User: What is the target, and where does the starting nanobody sit on it?

The target sequence is: MHSPINIKCLCGLVTLQLTHLPERFSVCHCSSCQTWNGGPTMMAPCGENVVVLGKEHVKEYRSSEWARRAFCKECGSHMYSRFVNTGTFNIPAGHFASFAQMTMETQYFIDRKPGYYSFEDESETLTSEEVFALFTQSS

The starting nanobody is: EVQLVESGGGVVQPGGSLRLSCVASRISKTIKAMAWYRQTPGNQRDWLATIPSDDDTIYADSVKGRFTVSRDNAKNTVYLQMNSLRPEDTALYYCRDNKRKYWGQGTLVTVSS

Reply: It is a putative glutathione-dependent formaldehyde-activating enzyme from Vibrio, possibly just one domain. The nanobody sits mainly on an acidic stretch from Glu122 to Gln137, spanning a loop, strand and helix. All structures and binding effects here are computed estimates that only experiments could confirm. Numbering is sequential along each chain; edited residues are the nanobody's, and the partners they touch are the target's.

User: What does p.Ala33Asn/p.Ile58Glu/p.Asn98Gly do? Ala33 rests on Glu124, Ile58 on Glu130, Ala133 and Leu134, and Asn98 hydrogen-bonds to Thr125 and Glu130.

Reply: It is predicted to bind far worse, with no reliable placement. A carboxylate beside target Glu130 may be repelled, though any of the edits could contribute.

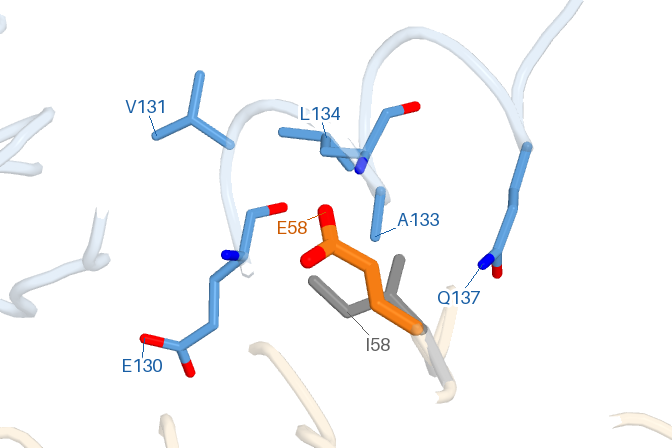
Overlaid on the parent pose, p.Ile58Glu appears near Glu130 and Leu134, with the old side chain gray, the new orange and target residues blue. Here and below, any dashes link polar atoms that lie close in one sampled model; the discussion ignores those that don't recur across predictions.

User: And p.Ser53Gly/p.Ile58Thr? Ser53, in CDR2, hydrogen-bonds to Glu124, while Ile58 lies against the helix.

Reply: The modelled interaction gets much weaker, and the pose is uncertain. Losing serine's hydroxyl and some of isoleucine's nonpolar surface could both matter.

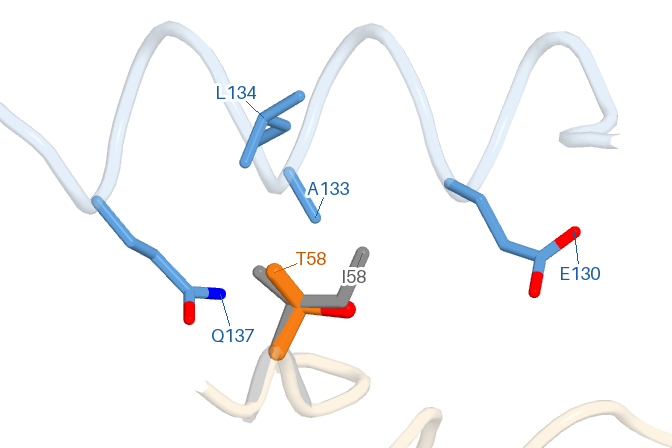
Here p.Ile58Thr is overlaid on the parent pose, by Ala133 and Leu134.

User: In p.Pro52Phe/p.Tyr59Asn/p.Arg100Ile, Pro52 grazes Glu124, Tyr59's backbone bonds to Gln137, and Arg100 forms a salt bridge with Glu122. What happens?

Reply: This variant ranks far worse and finds no convincing position. Isoleucine gives up a charge pair, and phenylalanine may be too bulky.

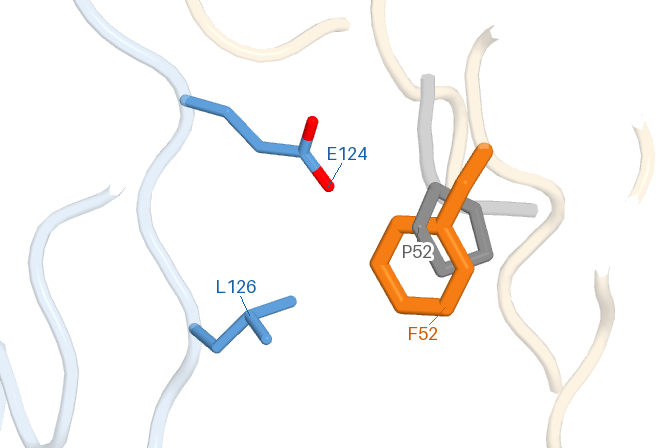
The parent pose carries an overlay of p.Pro52Phe near Glu124 and Leu126.

User: How about p.Ser53Pro/p.Lys99Arg? Ser53 holds Glu124 through backbone and side chain; Lys99, in CDR3, touches Glu122 and Ser123.

Reply: It is expected to reduce affinity sharply, leaving no dependable pose. Proline has neither a backbone NH nor a hydroxyl, so it probably cannot hold Glu124.

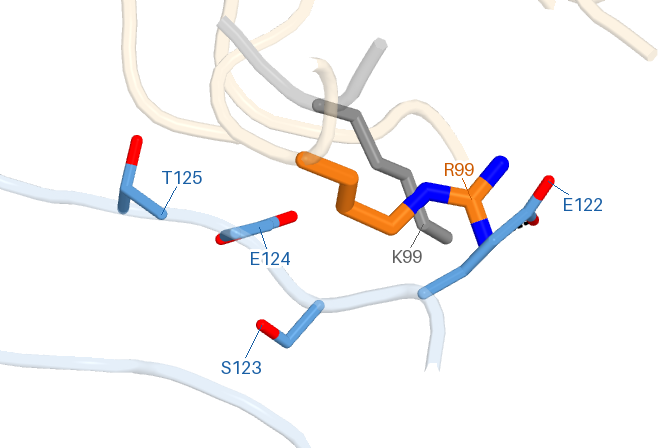
The edit p.Lys99Arg appears with Glu122 and Ser123.

User: Consider p.Asp54Gln/p.Asn98Phe. Asp54 pairs with target Arg24 but lies near the like-charged Glu105; Asn98 bonds to Thr125 and Glu130.

Reply: Predicted binding is far worse, with no settled arrangement. Phenylalanine may crowd a site suited to a small polar side chain.

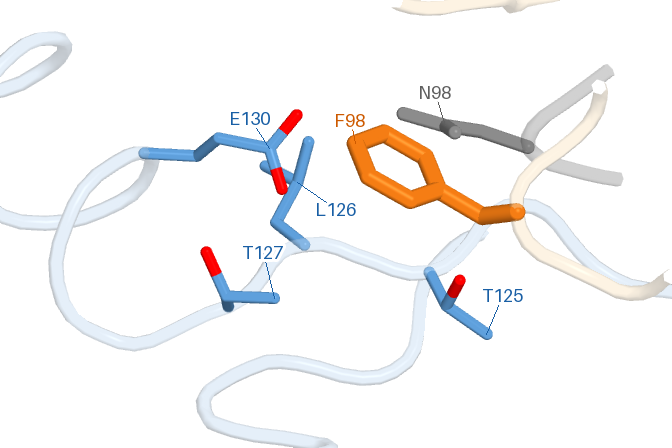
Superposed on the parent pose, p.Asn98Phe sits by Thr125 and Glu130.

User: What about p.Thr50Gly/p.Asp55Glu? Thr50 hydrogen-bonds to Glu130, and Asp55 just brushes Leu134.

Reply: It ranks much worse and cannot be placed reliably. Glycine removes the hydroxyl serving Glu130, a plausible cause.

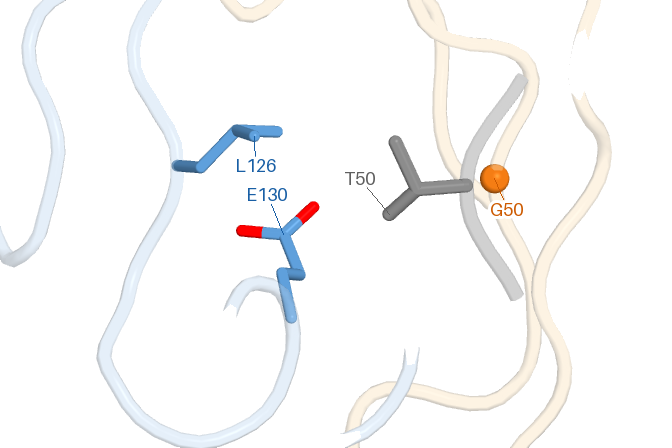
An overlay on the parent pose shows p.Thr50Gly with Leu126 and Glu130.

User: What of p.Ala33Thr/p.Asp54Tyr? Ala33, in CDR1, leans on Glu124, and Asp54 lies near Arg24 and Glu105.

Reply: This is expected to enhance affinity, and it becomes the parent sequence. Thr33 hydrogen-bonds to Glu124 and the backbone of Thr125, while Tyr54 only grazes Glu124. Added bonding to the strand and relief of repulsion from Glu105 may outweigh the lost salt bridge, but the edits are not tested separately.

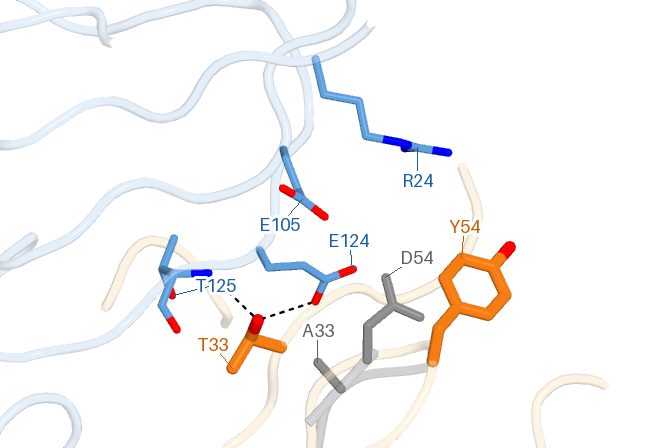
The pair p.Ala33Thr/p.Asp54Tyr is drawn with Arg24, Glu105, Glu124 and Thr125.

User: From there, what does p.Tyr54Trp/p.Arg100His do? Tyr54 skims Glu124; Arg100 now contacts Thr125 and Thr127 and pairs with Glu130.

Reply: The modelled interaction weakens greatly, with no trustworthy pose. Histidine is shorter and mostly neutral, so it probably suits this acidic surface less well.

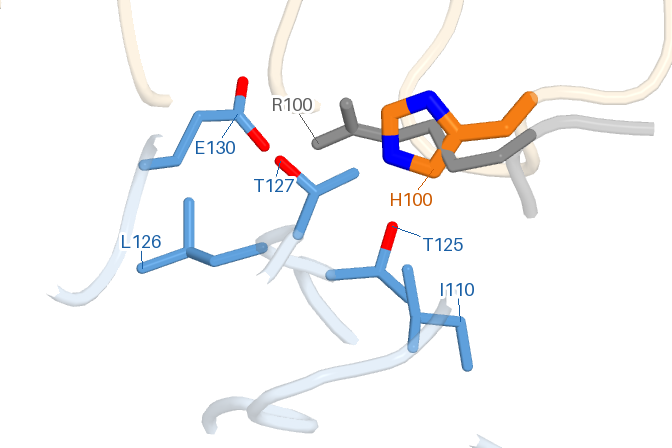
Thr125, Thr127 and Glu130 accompany p.Arg100His.

User: And p.Thr33Val/p.Tyr59Phe? Thr33 bonds to Glu124 and Thr125, and Tyr59's backbone to Gln137.

Reply: It is predicted to bind much worse, and its placement is unclear. Each edit removes a hydroxyl, but only threonine's appears to engage the target, making that the likelier loss.

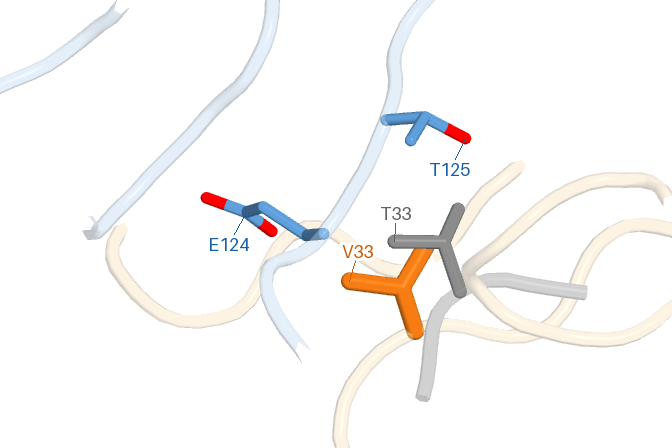
The edit p.Thr33Val is shown beside Glu124 and Thr125.

User: How does p.Thr33Asp/p.Thr50Leu fare? These threonines bond to the strand and to Glu130, respectively.

Reply: It ranks far worse, without a credible pose. Aspartate would face the negative Glu124, and leucine offers Glu130 no side-chain hydrogen bond.

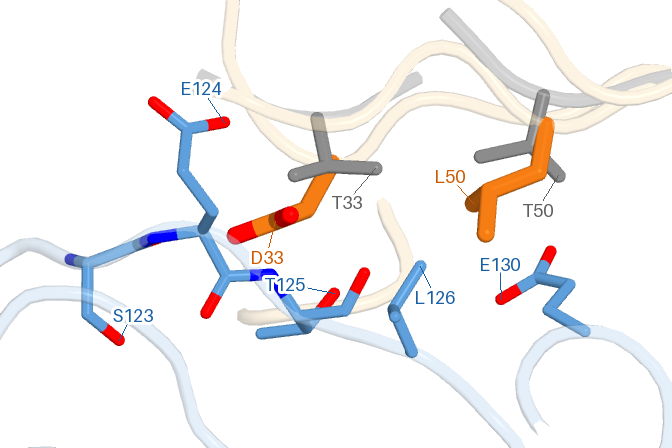
Laid onto the parent pose, p.Thr33Asp/p.Thr50Leu appears with Glu124 and Glu130.

User: Take p.Ile58Ser/p.Tyr59Arg/p.Arg100Gln. Ile58 touches Ala133, Tyr59 bonds to Gln137, and Arg100 reaches Thr125, Thr127 and Glu130.

Reply: A large drop in affinity is expected, and no pose is well supported. Reduced helix packing and the lost charge at 100 are both candidates.

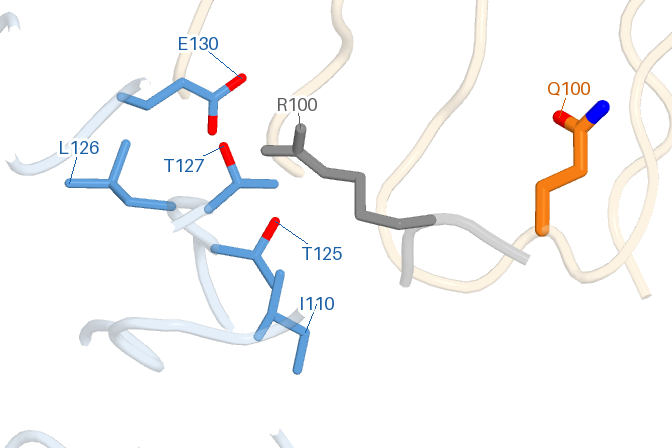
Here p.Arg100Gln is superposed on the parent pose, near Thr125 and Glu130.

User: What about p.Thr30Gly/p.Pro52Leu? Thr30 has no lasting contact, and Pro52 hardly reaches Glu124.

Reply: The modelled interaction gets stronger, so both edits join the parent sequence. Leu52 nestles against Glu124, probably covering its carbon chain, and CDR3 rearranges its hydrogen bonds. Gly30 stays off the target, though it could act through loop shape.

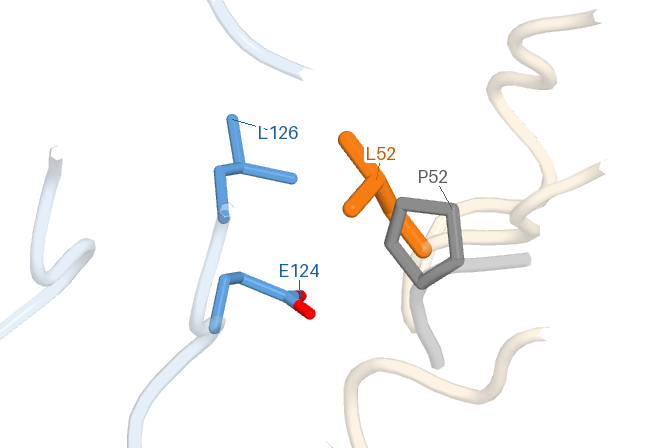
Glu124 and Leu126 are drawn with p.Pro52Leu.

User: And p.Lys29Gly/p.Ile58Leu/p.Lys99Tyr? Lys29 touches Glu122, Ile58 meets Ala133 and Leu134, and Lys99 rests on Thr125 and bonds to the backbones of Phe119 and Asp121.

Reply: This variant is predicted to bind worse. The pose shifts: Gly29 loses contact, Leu58 adds Glu130, Tyr99 lies along Glu122 to Glu124, and nanobody Thr33 lets go of Thr125. Removing lysines beside an acidic loop may be the cost.

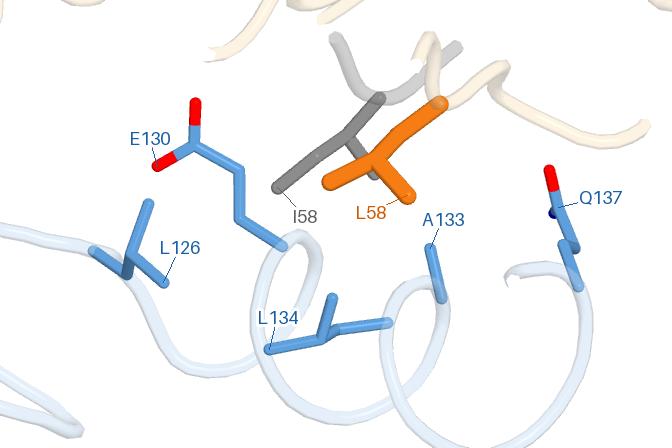
The edit p.Ile58Leu appears with Glu130, Ala133 and Leu134.

User: What does p.Asp55Gly/p.Asp56Leu/p.Arg100Lys do? None of these residues keeps a stable target contact in the current parent.

Reply: It ranks better and becomes the parent sequence. Leu56 settles on Leu134 and Lys100 on Ile110 and Thr125, while Gly55 makes no lasting contact. Nanobody Lys32 and Tyr54 also gain packing on Glu124. Extra nonpolar contact and less negative charge probably help, though no edit is isolated.

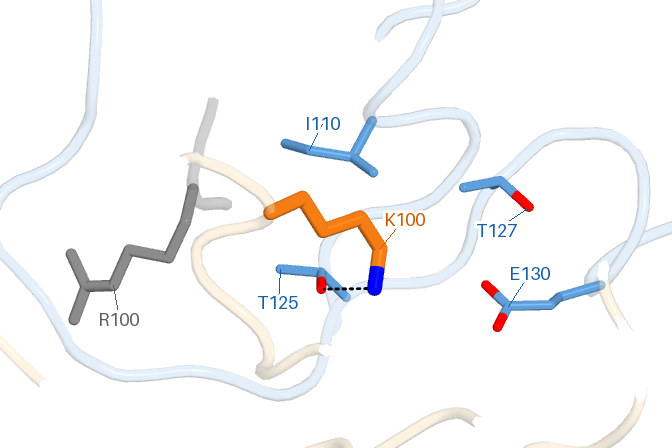
Ile110 and Thr125 are shown with p.Arg100Lys.

User: How about p.Ile58His/p.Asn98Gln? Ile58 covers Ala133 and Leu134; Asn98 bonds to Glu122, Ser123 and Thr125.

Reply: Predicted affinity falls steeply, and the pose is unresolved. Histidine may suit the nonpolar patch poorly, and glutamine may overshoot asparagine's partners.

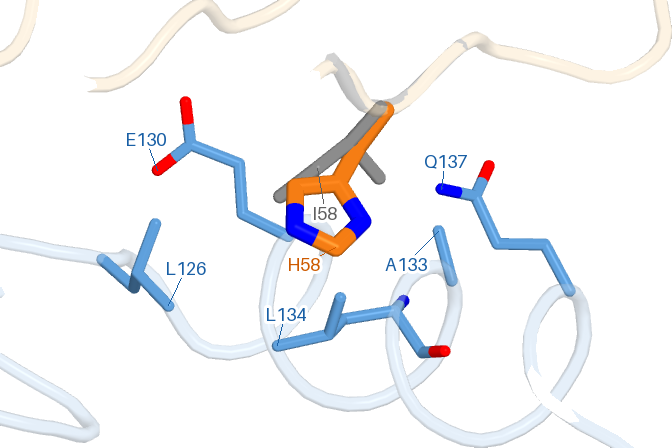
Overlaid on the parent pose, p.Ile58His lies near Ala133 and Leu134.

User: Consider p.Tyr54Phe/p.Leu56Ser/p.Thr57Leu. Tyr54 rests on Glu124, Leu56 on Leu134, and Thr57's backbone bonds to Gln137.

Reply: It is predicted to bind far worse. Phe54 merely brushes Glu105, Ser56 and Leu57 lose contact, and nanobody Lys32 comes off the target. Lost packing on both strand and helix likely contributes.

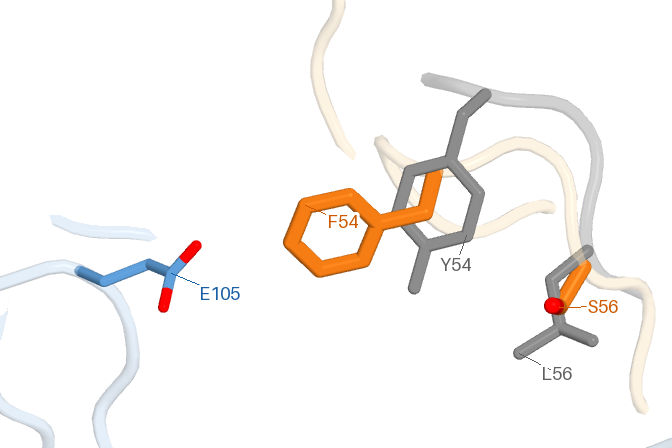
With the old binder laid onto the new pose, p.Tyr54Phe/p.Leu56Ser is shown with Glu105.

User: What happens with p.Lys32Ser/p.Thr33Arg? Lys32 lies along Glu122, Ser123 and Glu124, and Thr33 bonds to Glu124 and Thr125.

Reply: The modelled interaction gets far weaker. Ser32 loses contact, while Arg33 keeps Thr125 and forms a salt bridge with Glu130 but releases Glu124. The new charge pair apparently cannot replace the grip on the strand.

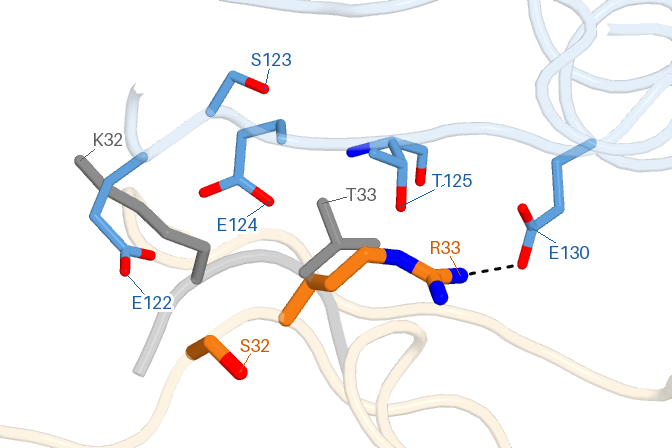
The pair p.Lys32Ser/p.Thr33Arg appears with Glu122, Glu124, Thr125 and Glu130.

User: And p.Thr33Lys/p.Ile58Thr? Thr33 holds Glu124 and Thr125, while Ile58 meets Ala133 and Leu134.

Reply: It ranks much worse. Lys33 pairs with Glu130 and keeps the backbone bonds but loses the side-chain bond to Glu124. Thr58 leaves Ala133, touches Glu130 and bonds to Leu134's backbone. The contacts alone hardly explain so large a drop, though the missing hydroxyl at 33 may matter.

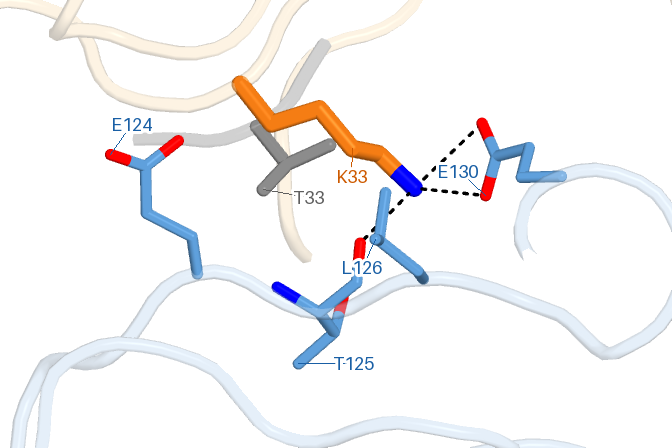
Glu124, Thr125 and Glu130 are drawn with p.Thr33Lys.

User: Which design is best overall, and what does this target want?

Reply: The best carries p.Thr30Gly/p.Ala33Thr/p.Pro52Leu/p.Asp54Tyr/p.Asp55Gly/p.Asp56Leu/p.Arg100Lys. It ranks far better than the start, with a confidently predicted interface.

Its sequence is: EVQLVESGGGVVQPGGSLRLSCVASRISKGIKTMAWYRQTPGNQRDWLATILSYGLTIYADSVKGRFTVSRDNAKNTVYLQMNSLRPEDTALYYCRDNKKKYWGQGTLVTVSS

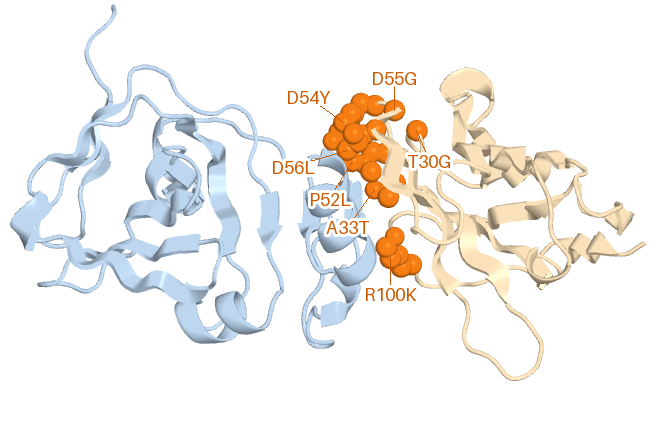
The whole final complex shows the target in pale blue, the binder in pale orange and changed side chains as orange spheres.

The predictions favor small hydrogen-bonding side chains against the target's strand and nearby glutamates: nanobody Thr33 and Ser53 at Glu124, Thr50 at Glu130, and Asn98 along Glu122, Ser123 and Thr125. Around these, they favor Leu52 and Tyr54 against Glu124, and nonpolar Trp47, Leu56 and Ile58 on the helix bearing Ala133 and Leu134. Nanobody Lys32 and Lys99 meet the acidic Glu122, while Lys100 rests on Ile110 and Thr125.

They disfavor added negative charge, loss of the hydroxyls at 33, 50 and 53, long basic side chains at 33, and polar replacements at 56 or 58. Because every variant combines edits, these preferences for individual positions remain inferences.